Shaping a nanobody against a bacterial recombinase

How does a binder cover an oily surface while satisfying the polar groups around it? This site, on a bacterial recombinase family protein, poses that problem: its helices display hydrophobic side chains beside charged residues and exposed backbone.

Target sequence: MTRDQMKRVLGYVRVSTTEQGDSGAGLEAQRRAIQQRAAERGWQIVAIRQDIGSGRTLNGRHALKQALSELKAHGADGLVVAKLDRLSRSIHDFSGLLEMSRKQGWALVALDFDLDTSTPAGELVANVMASVAQWERRIIGQRTKEGLAVKRAQGVRLGRPRTVPPELEHRIIQRRRAGSSFAAIAAELTTDGIPTPMGGSAWSWATVQRVVRRHLSETVRRR

Starting nanobody: QVQLVESGGGLVQPGGSLRLSCAASGITLSFFLEGWYRQAPGKQRELVARSFGGFLKAYADSVKGRFTISRDNDKSTVYLQMNSLKPEDTAVYYCNIMYLTDDGSGVGNSWGQGTQVTVSS

Residues are numbered sequentially along each chain, not by an antibody scheme. Nothing here is measured: the structures are predicted, and each substitution is judged by how the computed interface fares. Every round starts from the best design so far, called the reference.

1. What comes of F to I at position 55, in the binder's CDR2 loop? The phenylalanine rests against the target's L84, D112 and F113. The variant is predicted to bind better and becomes the reference. Isoleucine keeps L84 and F113 but leaves D112, and the pose shifts, bringing the binder's L33, Y37 and Q44 against the target's M129, I139 and G141, respectively. A more compact hydrophobic side chain may let the whole nanobody settle more comfortably.

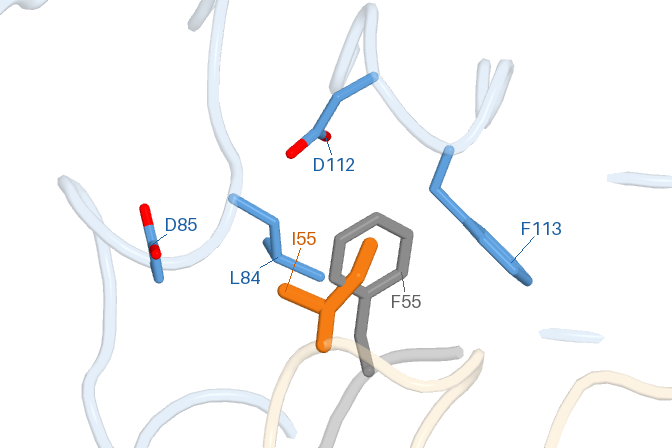
F to I at position 55, with the old side chain in gray, the new one in orange, and target residues L84, D112 and F113 in blue. Only one of the repeated predictions is pictured each time, with dashes for its possible hydrogen bonds; the text counts only contacts that most of the models share.

2. Does L to I at position 33 make a difference? This CDR1 leucine touches the target's M129. The modelled interface deteriorates, so leucine stays. Isoleucine reaches both M129 and V132 on the target, but the binder's Y37 and Q44 lose their newly gained contacts. Branching closer to the backbone may improve the local fit at a cost farther away.

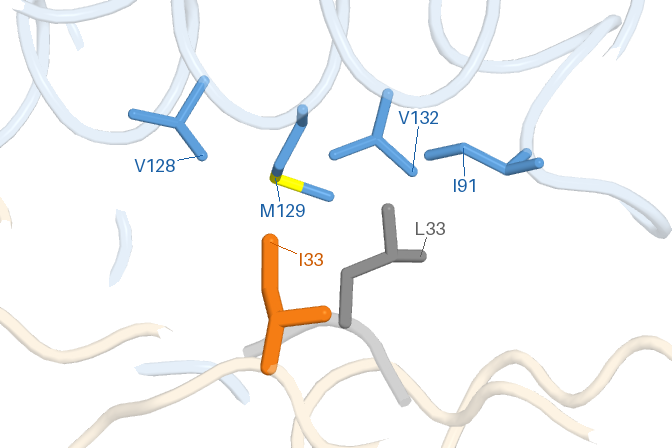
L to I at position 33, beside target residues I91, V128, M129 and V132.

3. How does F to K at position 52 fare? The CDR2 ring sits among the target's L84, I91, F94, F113, V125 and M129. The lysine variant scores far below the reference, and no reliable docking arrangement emerges. The likely cause is the cost of putting a charge in a hydrophobic hollow while removing the ring that fills it.

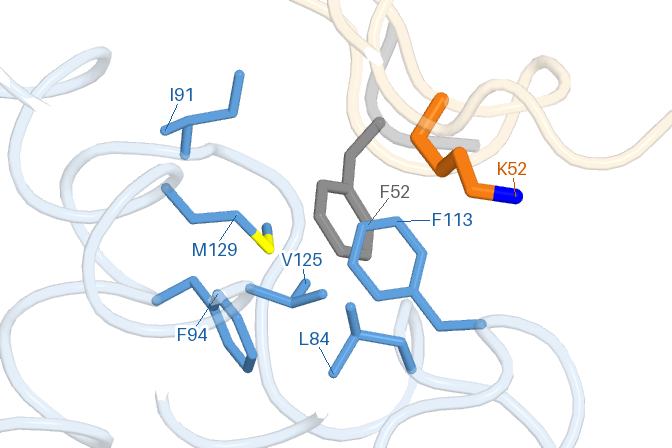
F to K at position 52, among target residues L84, I91, F94, F113, V125 and M129.

4. What about N to R at position 109, in CDR3? The asparagine lies against the target's T190 and hydrogen bonds to its backbone. This substitution is predicted to be very harmful, leaving the nanobody's placement uncertain. Arginine can also donate hydrogen bonds, but it is charged and probably too long to stand in for a short amide here.

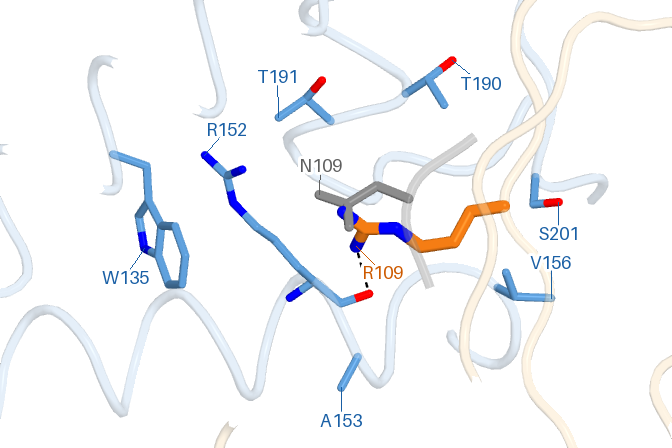
N to R at position 109, with target residues including T190, T191 and S201.

5. What happens with G to L at position 53? This CDR2 glycine only grazes the target's F113. The result is a poorer predicted binder. Leucine does settle against F113, but the binder's F32 and F52 both lose touch with that ring, suggesting that the new side chain displaces more useful partners.

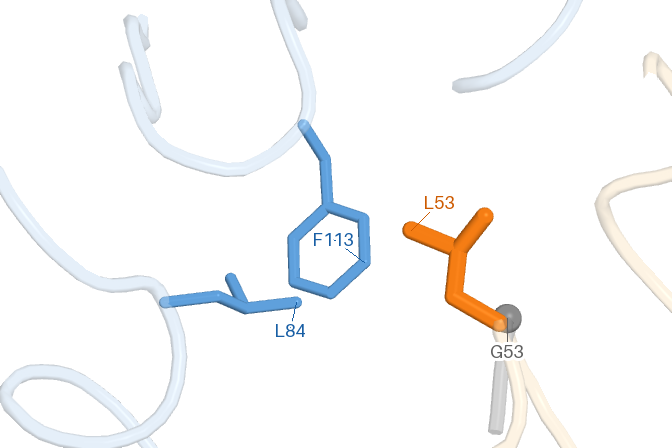
G to L at position 53, near target residues L84 and F113.

6. How does the interface respond to I to V at position 55? The isoleucine from the first round contacts the target's L84 and F113. With valine, the design is predicted to bind much worse. It retains F113 but trades L84 for the target's charged D85. Since isoleucine beats both phenylalanine and valine, this spot seems to suit an intermediate size, compact yet long enough to reach L84.

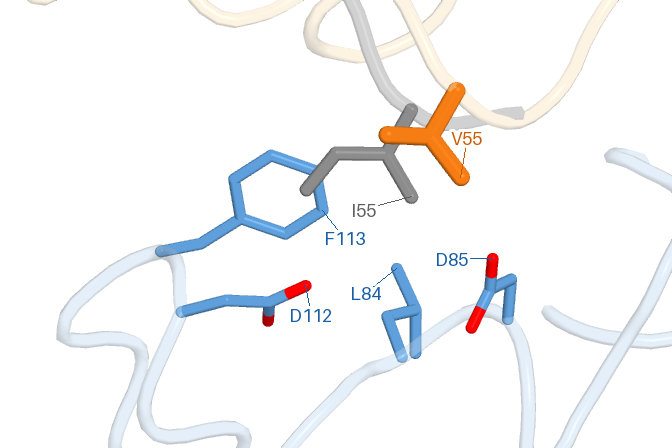
I to V at position 55, beside target residues L84, D85, D112 and F113.

7. What does L to F at position 100 do? The CDR3 leucine nestles against the target's A121, L124 and V125. The variant falls far below the reference and cannot be placed on the target with confidence. A broad, rigid ring may fit this stretch of helix poorly, even though it is hydrophobic like leucine.

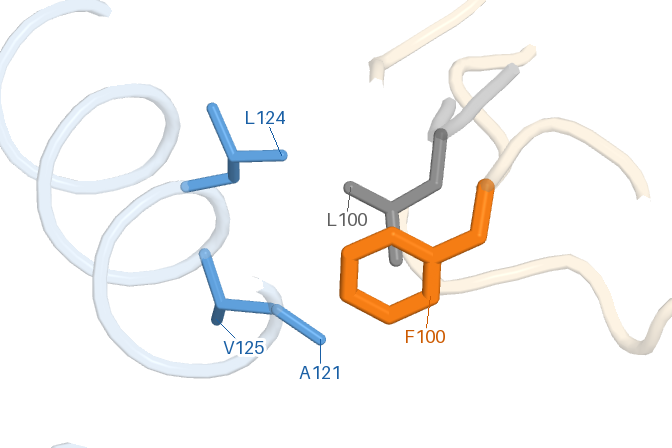
L to F at position 100, with target residues A121, L124 and V125.

8. Where does L to P at position 56 lead? This CDR2 leucine touches the target's L84, D85, S88, R89, I91 and F94. Proline makes a much poorer predicted binder, with no dependable pose to inspect. It has less reach and restricts the backbone, so it plausibly both removes packing and distorts the loop.

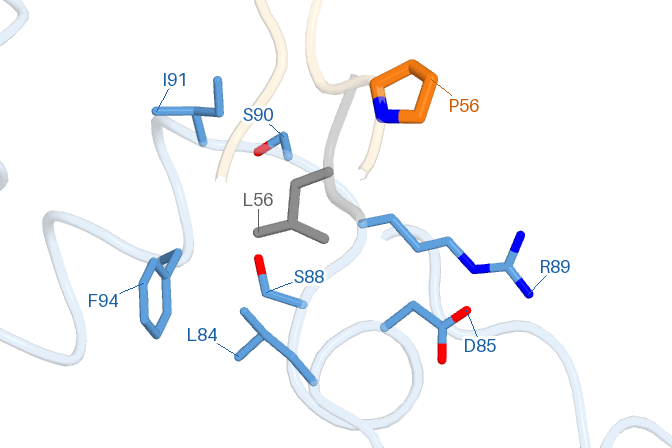
L to P at position 56, laid onto the earlier design's pose, with target residues including L84, R89, I91 and F94.

9. Does G to Q at position 106 matter? The CDR3 glycine lightly brushes the target's L124, W203 and S204. The substitution is predicted to be harmful. Glutamine leans on S204, the pose moves, and the binder's L33, Y37 and Q44 lose the contacts gained in the first round. Glycine's small size or flexibility may help the loop sit without disturbing the rest.

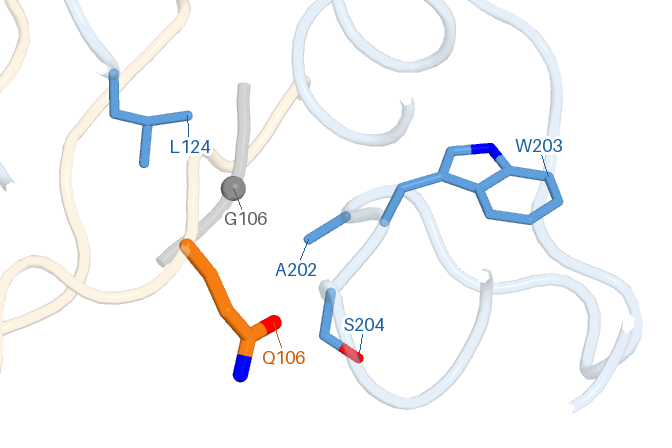
G to Q at position 106, near target residues L124, W203 and S204.

10. What follows from G to F at position 53? The reference still has glycine here, just within reach of the target's F113. The modelled interface deteriorates sharply. The new ring meets the target's L84, F113 and M129, but the nanobody shifts, and its F32 and L33 come away from F113 and M129, respectively. Together with the leucine result, this suggests that bulk here competes with neighboring side chains for the same surface.

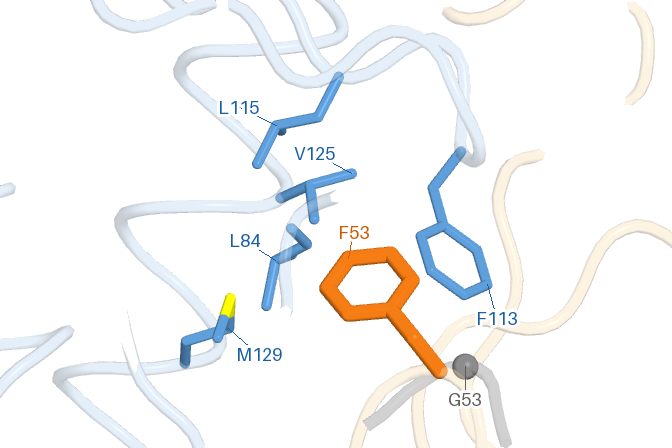
G to F at position 53, with target residues including L84, F113 and M129.

11. How does M to F at position 98 turn out? This CDR3 methionine lies against the target's V128, W135 and T191. The modelled interface improves, and the variant becomes the reference, carrying both I55 and F98. Phenylalanine touches the same target residues, so the contacts alone do not explain the gain. A rigid ring may fill the space beside W135 more snugly than a flexible chain.

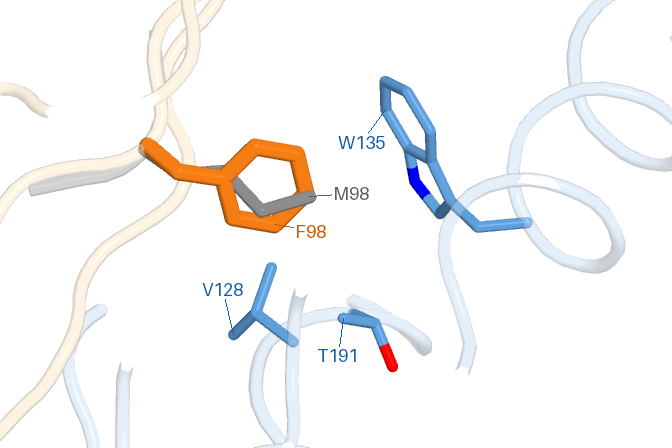
M to F at position 98, beside target residues V128, W135 and T191.

12. What is the effect of G to F at position 104? This CDR3 glycine skims the target's P120, A121 and L124. The change is predicted to be harmless but brings no clear benefit, so the reference stands. Even phenylalanine makes only glancing contact with A121 and L124, and probably buries too little surface to contribute.

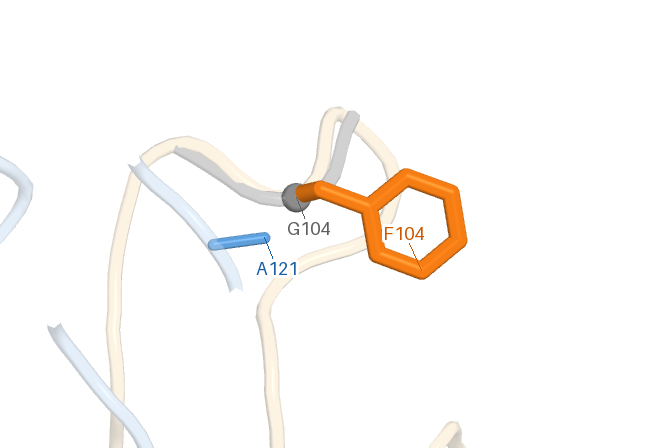
G to F at position 104, near target residue A121.

13. What does F to Y at position 52 bring? The phenylalanine still occupies the hollow formed by the target's L84, I91, F94, F113, V125 and M129. Tyrosine is predicted to bind far worse. It gains the target's V132 and a hydrogen bond to E136, but keeps only I91 and M129 of the old partners, while the binder's F32 loses the target's F113, V125 and V128. Satisfying the hydroxyl apparently draws the ring out of place and disrupts nearby packing.

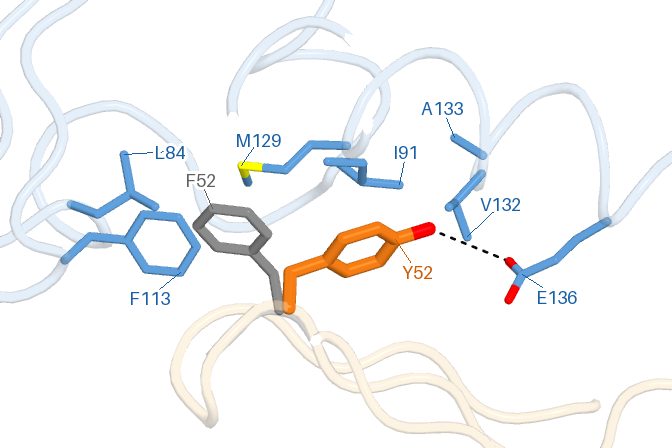
F to Y at position 52, with target residues including I91, M129, V132 and E136.

14. How does L to V at position 33 compare? In the current reference, this leucine contacts the target's M129 and V132. The variant scores about level with the reference and is not carried forward. Valine scarcely reaches either residue, but the binder's F32 picks up M129, and its F52 gains V132 while shedding other contacts. Those neighbors may compensate, though the contacts do not clearly explain why valine is tolerated when isoleucine, tried on an earlier reference, is not.

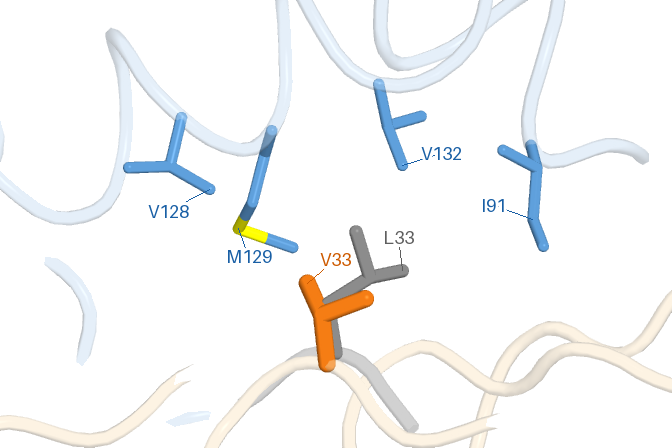
L to V at position 33, beside target residues I91, V128, M129 and V132.

The best design is the one from round 11, combining F to I at position 55 with M to F at position 98. It is a far better predicted binder than the starting nanobody, although confidence in its modelled interface is only moderate.

Final sequence: QVQLVESGGGLVQPGGSLRLSCAASGITLSFFLEGWYRQAPGKQRELVARSFGGILKAYADSVKGRFTISRDNDKSTVYLQMNSLKPEDTAVYYCNIFYLTDDGSGVGNSWGQGTQVTVSS

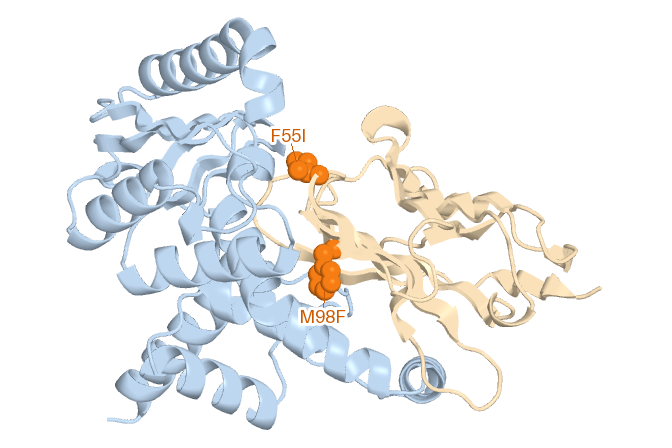
The whole final complex, with the target in pale blue, the binder in pale orange, and the side chains changed from the start, I55 and F98, as orange spheres.

For this target, the predictions favor hydrophobic side chains of closely matched shape. In CDR2, that means phenylalanine at 52 in the hollow around the target's I91, F113 and M129, isoleucine at 55 against its L84 and F113, and leucine at 56 beside its I91 and F94. In CDR3, they favor phenylalanine at 98 next to the target's W135, leucine at 100 along its A121, L124 and V125, and asparagine over arginine at 109. The binder's F32 adds packing, its R50 forms a salt bridge with the target's E136, and its S105 and V107 pair with the backbone of the target's W205 and W203, though no round tests these residues.

The predictions disfavor a charge or hydroxyl at binder position 52, isoleucine at 33, valine at 55, proline at 56 and phenylalanine at 100. They also favor keeping glycine at 53 and 106, where the larger side chains tried gain contacts of their own while the interface loses others.